Client: The target is a PilZ domain-containing protein, or perhaps one domain of it.
Target sequence: MNRLRFLRSPSPAPRPRRFAYPVPWRVDRSAAPHLRLVNDGREPLSGVTVSVAGGSRLRVSGPSSVQPGEAVRASVSGRHPERDTVLVVRWFPPDGREYLWQISL
Starting nanobody sequence: QVQLQESGGGLVQAGGSLRLSCAASGRTSSINEFGWFRKAPGKEREFVAAIEWSDGSTYYADSVKGRFAFSRDNAKNTVYLQMNSLKPEDTAVYYCVATTFVIAQLDTLLGWQYWGQGTQVTVSS

A model of the two together, with the target as the first chain:
């Protein structure tokens, strides 16, 4: 049984195609300046951490064990966070493997 | 803690074939995925292929699908990239990569923890 992974909605892309698994997170930007990473999947996610790669500052709040429908909040600040920021999300679903996902803002 | 050593690069005419090897040594028992990236002059590094170590599932960039085949030899801690029907556009330095993560975005660089030093592949027209 091979797993297909999809990161985002289909659209024409000038860049190389990417392979991804079904990521459970939805990024909710409606409460600016805060981002919410909502677990839209069906299973609890443990060991959840968010970190930043780049020059931006990151403040994170919320549970490290994120149930379906729950969220982790992240606030990114700096001069040009949308240009300088890759967030790295790490979690463990019930299968026990360590998952890694990158968000460009 | 993990060292990757590529071999098998070289010069080949368009339409030809090469087989790249990547030998892994060190603490290899935790590796979840191996992959290949390539870097051509004037271009960004691009994803070529990946193999999930546990079940042998393979993934390919669209530009190489059907021409390249990724395989493994568990006994030798070695992975192989068979490259057939080579084109001048395949000219690049090829890097073996490995990680302990399950990576959601195989084509991004940040998830790949270990990198070999690279092997040159040159395809003449």
């Amino acid at each position: 049984m091979n797993r297909l992974r999809f990161l985002r909605s289909p659209s024409p892309a000038p860049r190389p195609r990417r392979f991804a698994y079904p990521v459970p997170w939805r990024v909710d930007r409606s409460a600016a300046p805060h981002l919410r990473l909502v677990n839209d999947g069906r299973e609890p996610l443990s060991g959840v951490t968010v970190s930043v790669a780049g020059g931006s500052r990151l403040r994170v709040s919320g549970p490290s064990s994120v149930q379906p429908g729950e969220a982790v909040r992240a606030s990114v600040s700096g001069r040009h966070p949308e240009r300088d920021t890759v967030l790295v999300v790490r979690w463990f679903p019930p299968d026990g493997r360590e998952y890694l996902w990158q968000i460009s803002l | 803690q993990v060292q990757l050593q590529e071999s098998g690069g070289g010069l080949v005419q368009a339409g030809g074939s090469l087989r790249l090897s990547c030998a892994a040594s060190g603490r290899t028992s935790s590796i979840n995925e191996f992959g290949w990236f390539r870097k051509a002059p004037g271009k960004e590094r691009e994803f070529v292929a990946a193999i999930e170590w546990s079940d042998g599932s393979t993934y390919y960039a669209d530009s190489v699908k059907g021409r390249f085949a990724f395989s493994r030899d568990n006994a030798k801690n070695t992975v192989y990239l068979q490259m057939n029907s080579l084109k001048p556009e395949d000219t690049a330095v090829y890097y073996c990569v490995a990680t302990t993560f399950v990576i959601a975005q195989l084509d991004t660089l940040l998830g790949w923890q270990y990198w070999g030093q690279g092997t040159q592949v040159t395809v003449s027209s």
Where does the nanobody sit on it?

Consultant: On a patch of the target that combines strand residues (Ala53, Val88, Trp91, Tyr99, Leu100, Trp101, Gln102) with loop residues (Arg17 to Tyr21, Val23, Asp95, Arg97, Glu98). It is greasy and aromatic in the middle, with several arginines around it. The nanobody's CDR3 does most of the work: Val102 and Ala104 pair backbone to backbone with the target's edge, while Phe101, Gln105, Thr108 and Leu110 add side-chain contacts. From CDR2, Glu52 forms a salt bridge with target Arg97, and Tyr59 rests on target Phe19. Numbering simply counts along each chain.

Client: How do we know any of this?

Consultant: Structures and binding changes alike are computed by a model that scores predicted interfaces; nothing is measured. Each mutant is compared with the template, the best design so far, and replaces it only if the prediction improves.

Client: Start in CDR3, with valine 102 to serine. What does the valine do?

Consultant: It lies against target Arg97 and Tyr99, and its backbone pairs with Glu98 and Leu100. The substitution is strongly disfavored by the calculation, and the model finds no reliable placement for Ser102. A likely reason is that serine is smaller and more polar, so it covers less of the target.

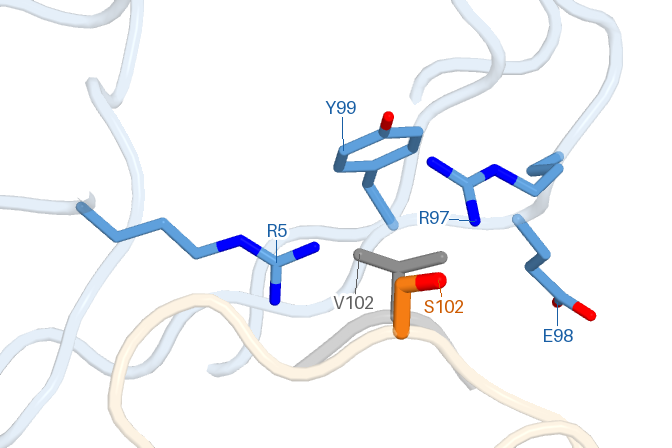
Close-up of valine 102 to serine, laid onto the earlier design's pose, with the old side chain gray, the new one orange and target residues Arg97, Glu98 and Tyr99 among those in blue. These views use one predicted model apiece and draw its polar contacts as dashes; the text follows the consensus of the predictions, so the two can differ.

Client: So valine 102 stays. Next is a double mutant: alanine 104 to tyrosine with leucine 110 to serine, both in CDR3.

Consultant: Ala104 touches target Tyr21 and Trp101 and pairs with Leu100 through its backbone. Leu110 sits against Ala53, Val88's neighbor Val86, and Gln102. Predicted affinity falls sharply, and neither new residue gets a dependable pose. Bulk at 104 or lost grease at 110 could be responsible; the pair cannot tell us which.

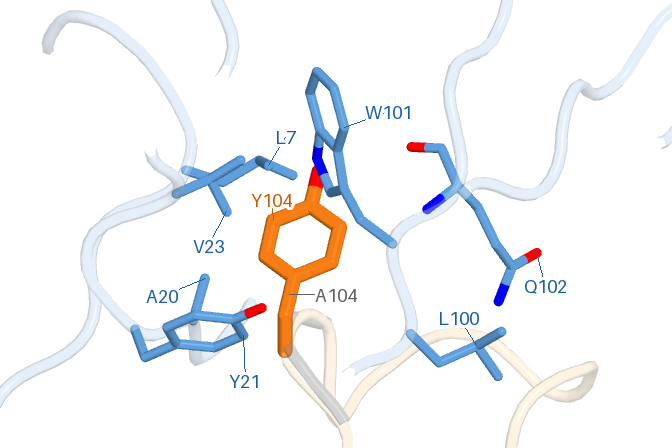
Close-up of alanine 104 to tyrosine, laid onto the earlier design's pose, near target Tyr21, Leu100 and Trp101.

Client: With the template unchanged, consider tyrosine 59 to histidine in CDR2 together with threonine 108 to aspartate in CDR3.

Consultant: Tyr59 rests on target Phe19, and Thr108 hydrogen-bonds to Gln102. The predicted effect is negative, and again neither replacement is placed with confidence. The contacts don't explain the loss or divide it between the two.

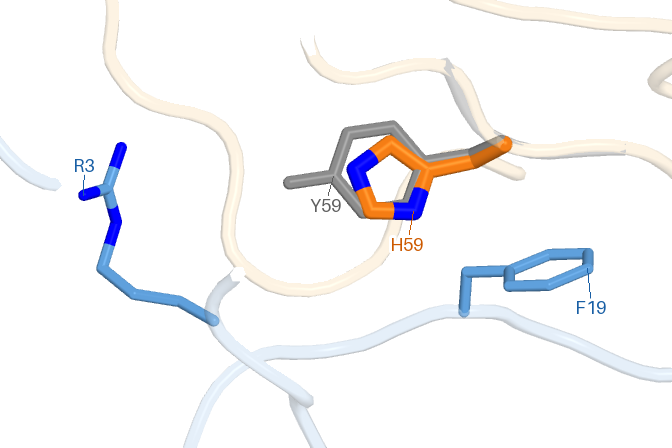
Close-up of tyrosine 59 to histidine, laid onto the earlier design's pose, near target Arg3 and Phe19.

Client: Still on the starting design, what about phenylalanine 101 to lysine?

Consultant: Phe101, in CDR3, lies over target Glu98 and Leu100. Predicted affinity stays about level, so the template keeps its phenylalanine. Lys101 still covers both residues and adds a salt bridge to Glu98, which may offset the lost aromatic ring.

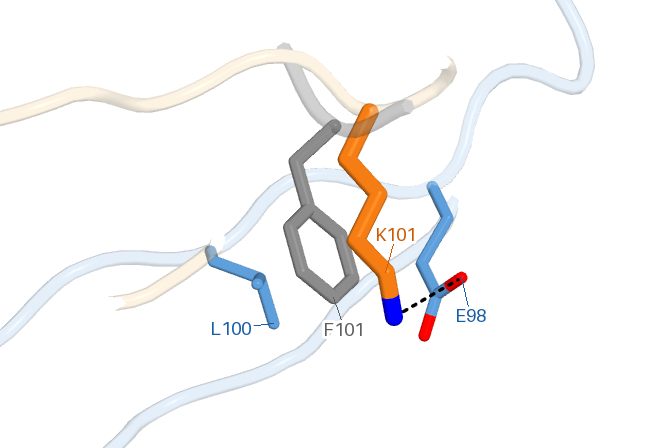
Close-up of phenylalanine 101 to lysine, near target Glu98 and Leu100.

Client: And isoleucine 103 to leucine, also in CDR3?

Consultant: Ile103 makes only marginal contact with target Tyr21 and Leu100. The substitution is strongly favored by the calculation, and Leu103 becomes part of the template. It now lies against Leu100, and its backbone hydrogen-bonds to Arg3. The two side chains are equally greasy, so the gain probably comes from a better fit as the pose shifts.

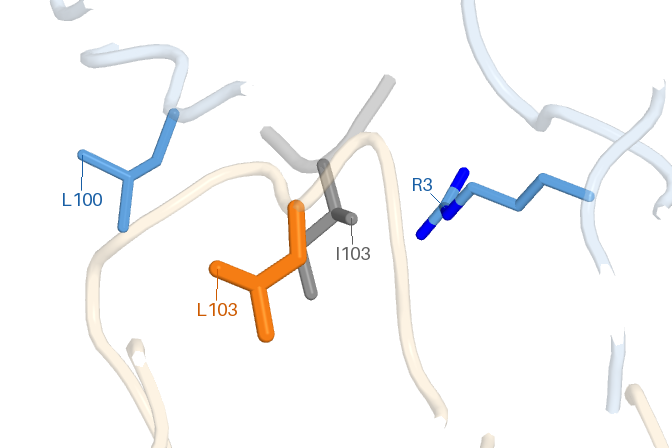
Close-up of isoleucine 103 to leucine, near target Arg3 and Leu100.

Client: On that new template, try valine 102 to arginine.

Consultant: Val102 still covers target Arg97 and Tyr99, with its backbone paired to Glu98 and Leu100. Predicted affinity decreases. Arg102 keeps the backbone pairing and reaches Tyr21 and Tyr99, but it sits close to Arg97. Repulsion between the two positive charges is a plausible cost.

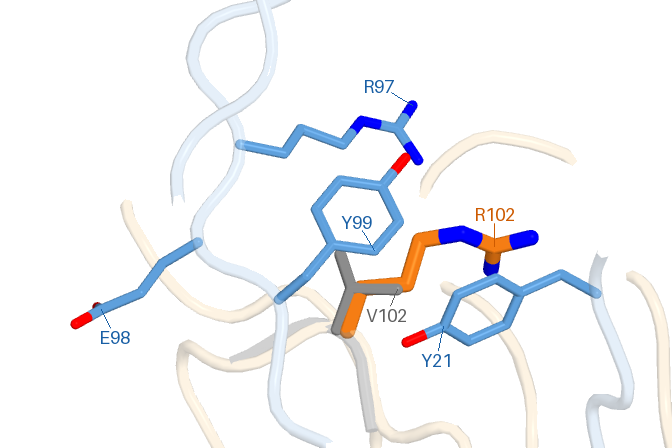
Close-up of valine 102 to arginine, near target Tyr21, Arg97, Glu98 and Tyr99.

Client: Valine 102 remains, then. What of tyrosine 59 to leucine?

Consultant: In this template Tyr59 touches target Ala20. The calculation sees almost no change, and the tyrosine is kept. Leu59 moves onto Phe19, and Leu106 of the nanobody joins it there. One greasy contact seems to replace another.

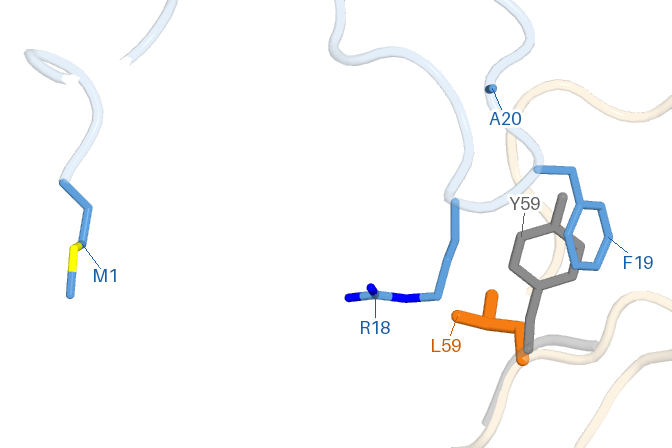
Close-up of tyrosine 59 to leucine, near target Arg18, Phe19 and Ala20.

Client: Glycine 111 to serine, near the end of CDR3?

Consultant: Gly111 makes only slight contact with target Leu100. The predicted effect is strongly negative, even though Ser111 hydrogen-bonds to Gln102 and Asp107 gains a salt bridge to Arg15. Leu110 loses its contact with Gln102, but the contacts alone don't account for so large a drop.

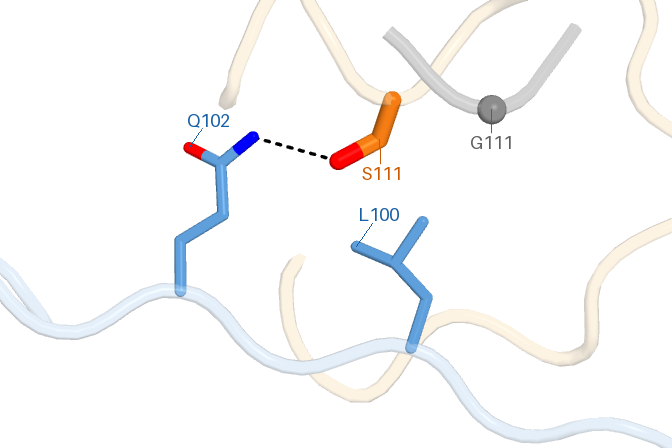
Close-up of glycine 111 to serine, near target Leu100 and Gln102.

Client: Glycine stays. Now alanine 104 to valine?

Consultant: Ala104 touches target Phe19 and Trp101 and keeps its backbone pairing with Leu100. Predicted affinity rises, and Val104 joins Leu103 in the template. It holds the pairing and covers Tyr21, Val23 and Trp101. The likely reason is modest extra greasy bulk against a greasy, aromatic surface.

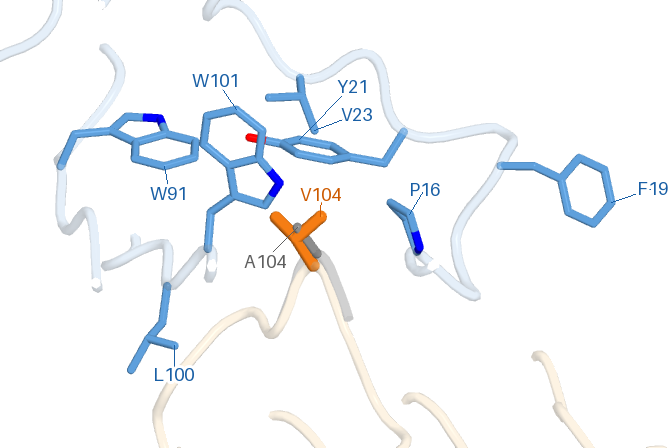
Close-up of alanine 104 to valine, near target Tyr21, Val23, Leu100 and Trp101.

Client: Next, glutamate 33 to tyrosine in CDR1, along with leucine 110 to threonine.

Consultant: Glu33 forms a salt bridge with target Arg18, and Leu110 lies on Gln102. This mutant is heavily disfavored by the calculation. Tyr33 finds no steady partner, while Thr110 touches Val88 and hydrogen-bonds to Gln102. Glu52 also loses its salt bridge to Arg97. Fewer negative charges facing the arginines may matter, but the two substitutions aren't separated.

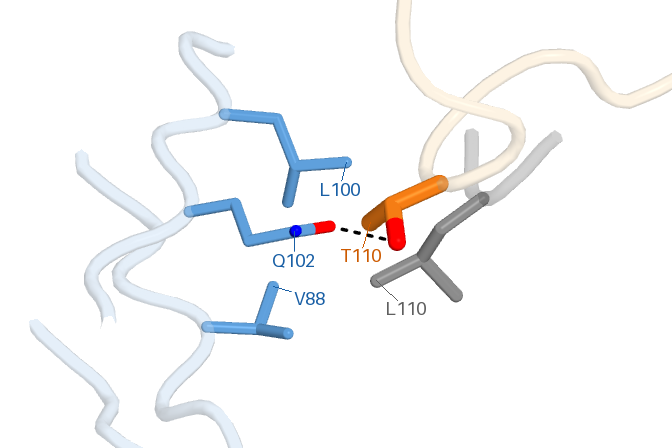
Close-up of leucine 110 to threonine, near target Val88, Leu100 and Gln102.

Client: Both revert. Consider leucine 106 to glutamate with leucine 110 to tyrosine, both in CDR3.

Consultant: Leu106 lies against target Arg17, and Leu110 against Gln102. Predicted affinity drops a long way. Glu106 makes no steady contact, despite the arginines nearby, and Tyr110 moves onto Ala53 and Val88. Losing the greasy contact at 106 may contribute, though the pair hides each share.

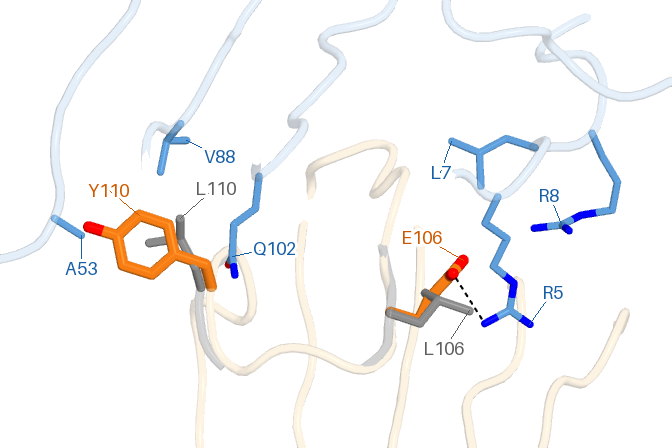
Close-up of leucine 106 to glutamate and leucine 110 to tyrosine, with the old binder laid onto the new pose, near target Ala53, Val88 and Gln102.

Client: With both leucines back, phenylalanine 101 to asparagine?

Consultant: Phe101 now covers target Arg90, Glu98 and Leu100. The predicted effect is severely negative, and Asn101 has no trustworthy position. Asparagine is short and polar, whereas the lysine tried earlier is long enough to keep covering Glu98 and Leu100, which may be why only lysine is tolerated.

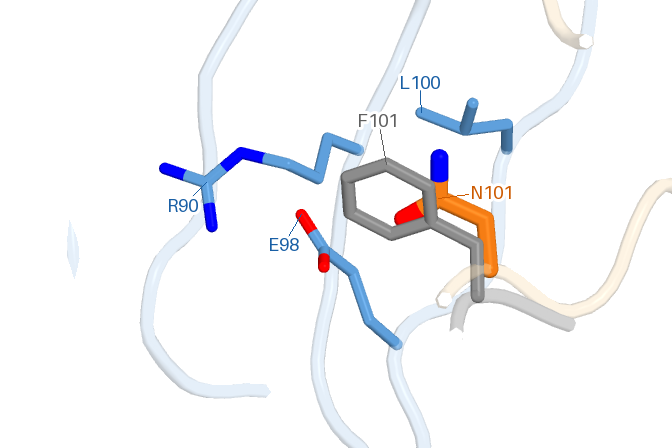
Close-up of phenylalanine 101 to asparagine, near target Arg90, Glu98 and Leu100.

Client: Phenylalanine stays. Now a pair: glutamate 52 to isoleucine in CDR2, with valine 102 to arginine again.

Consultant: Glu52 forms salt bridges with target Arg18 and Arg97. Val102 covers Arg97 and Tyr99, with its backbone paired as before. The pair is favored by the calculation, and both substitutions enter the template. Ile52 lies on Tyr21. Arg102 forms a salt bridge with Asp95 and hydrogen-bonds to Tyr99, though it remains near Arg97. Asn32 and Glu33 also now hydrogen-bond to Tyr21. The Asp95 bridge may help offset the charge clash. Arginine 102 is disfavored in the earlier template, which has Glu52 and Ala104, so its surroundings seem to matter; isoleucine 52 is never tested alone.

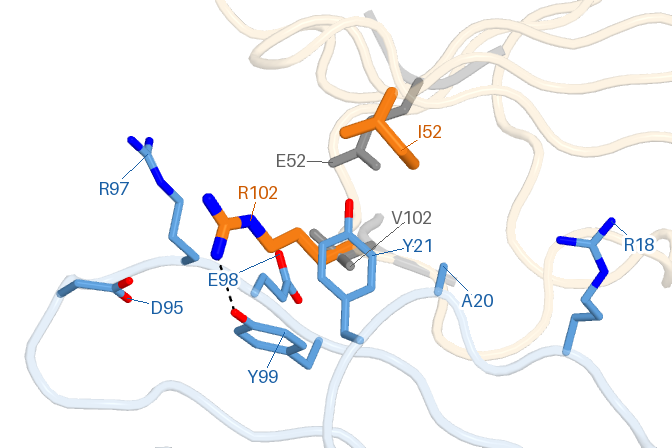
Close-up of glutamate 52 to isoleucine and valine 102 to arginine, near target Tyr21, Asp95, Arg97 and Tyr99.

Client: From there, valine 104 to phenylalanine?

Consultant: Val104 touches target Phe19, Val23, Leu100 and Trp101, and its backbone pairs with Ala20 and Leu100. Predicted affinity falls. Phe104 actually touches more aromatic residues, including Tyr21, Trp91 and Tyr99, but the pairing with Ala20 goes, as do the hydrogen bonds from Asn32 and Glu33 to Tyr21. The larger ring probably costs more in the surroundings than it earns.

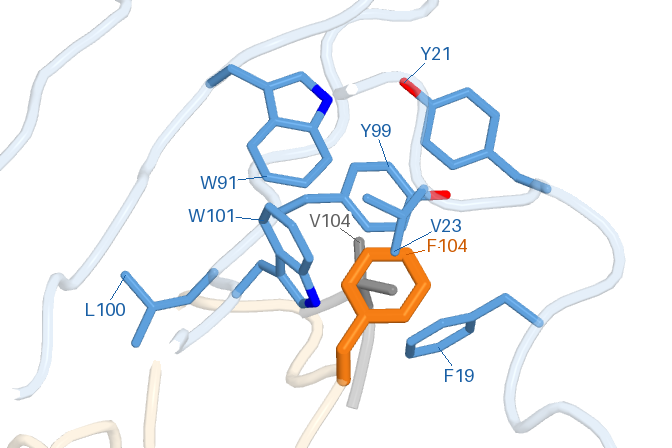
Close-up of valine 104 to phenylalanine, near target Phe19, Tyr21, Trp91 and Trp101.

Client: Valine 104 holds. Tyrosine 59 to aspartate with leucine 103 to phenylalanine?

Consultant: Tyr59 touches target Ala20 and Leu103 touches Leu100. The calculation disfavors this mutant by a wide margin and places neither new residue reliably. A charge at 59 or extra bulk at 103 could be at fault; nothing here separates them.

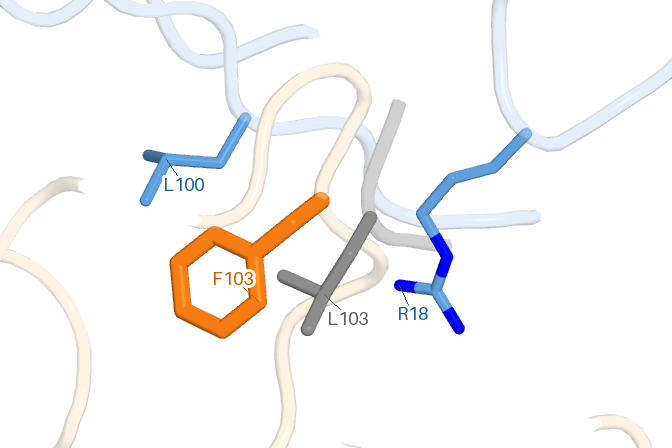
Close-up of leucine 103 to phenylalanine, near target Arg18 and Leu100.

Client: Both are dropped. Glutamine 105 to asparagine, in CDR3?

Consultant: Gln105 covers target Arg17, Phe19 and Gln102, and its side chain hydrogen-bonds to the backbone of Gln102. Predicted affinity decreases. Asn105 keeps that hydrogen bond but loses Arg17 and Phe19, probably because it is shorter. Asn32 also loses its bond to Tyr21.

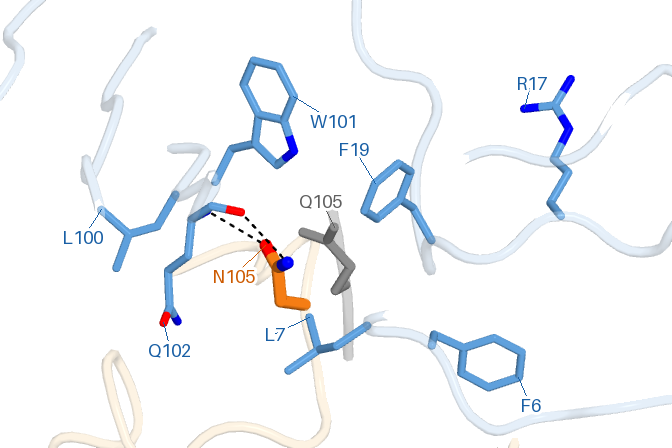
Close-up of glutamine 105 to asparagine, near target Arg17, Phe19 and Gln102.

Client: Glutamine remains. And asparagine 32 to aspartate, in CDR1?

Consultant: Asn32 hydrogen-bonds to target Tyr21. The predicted effect is strongly negative, so asparagine stays. Asp32 gains a salt bridge with Arg97, but the contacts of Asn32, Glu33 and Arg102 with Tyr21 disappear, as does that of Tyr59 with Ala20. One new charge pair apparently doesn't repay those losses.

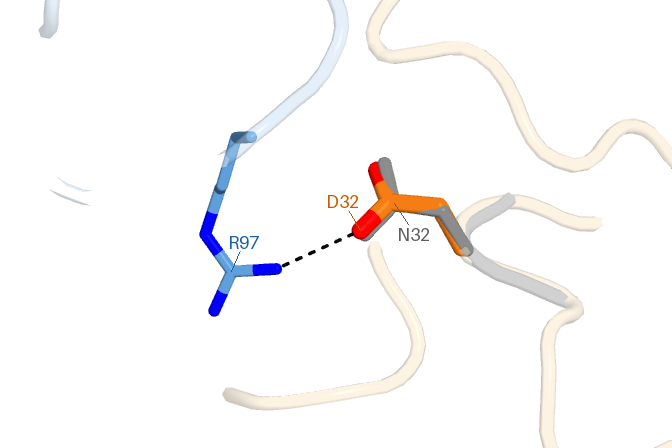
Close-up of asparagine 32 to aspartate, with the old binder laid onto the new pose, near target Arg97.

Client: Which design ends up best?

Consultant: The template carrying isoleucine 52, arginine 102, leucine 103 and valine 104. Its predicted affinity is far above the starting design's, and its modelled interface is confident.
Final sequence: QVQLQESGGGLVQAGGSLRLSCAASGRTSSINEFGWFRKAPGKEREFVAAIIWSDGSTYYADSVKGRFAFSRDNAKNTVYLQMNSLKPEDTAVYYCVATTFRLVQLDTLLGWQYWGQGTQVTVSS

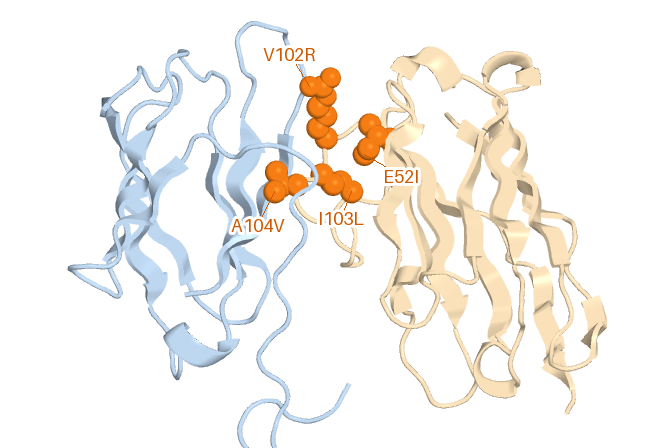
The whole final complex, with the target pale blue, the binder pale orange and the side chains that differ from the start shown as orange spheres.

Client: What does this target want from a binder?

Consultant: The predictions favor a CDR3 that pairs with the target's edge and presents mid-sized greasy side chains. Valine at 104 does better than alanine or phenylalanine, and leucine at 103 better than isoleucine. Position 101 needs reach: phenylalanine or lysine serves, asparagine does not. At 105, glutamine's length is favored over asparagine's.

At 102, serine is poor, and arginine pays only alongside isoleucine 52 in the later template. Around target Tyr21, the model prefers asparagine at 32 to aspartate, so adding a negative charge near the arginines is no sure gain. Glycine 111 is best left alone.

Some lessons are softer. Leucine at 110 looks valuable, since serine, threonine and tyrosine all accompany large losses, but always with a second substitution. The same doubt covers changes at 33, 106 and 108. Position 59 accepts leucine as readily as tyrosine, while histidine and aspartate appear only in disfavored pairs.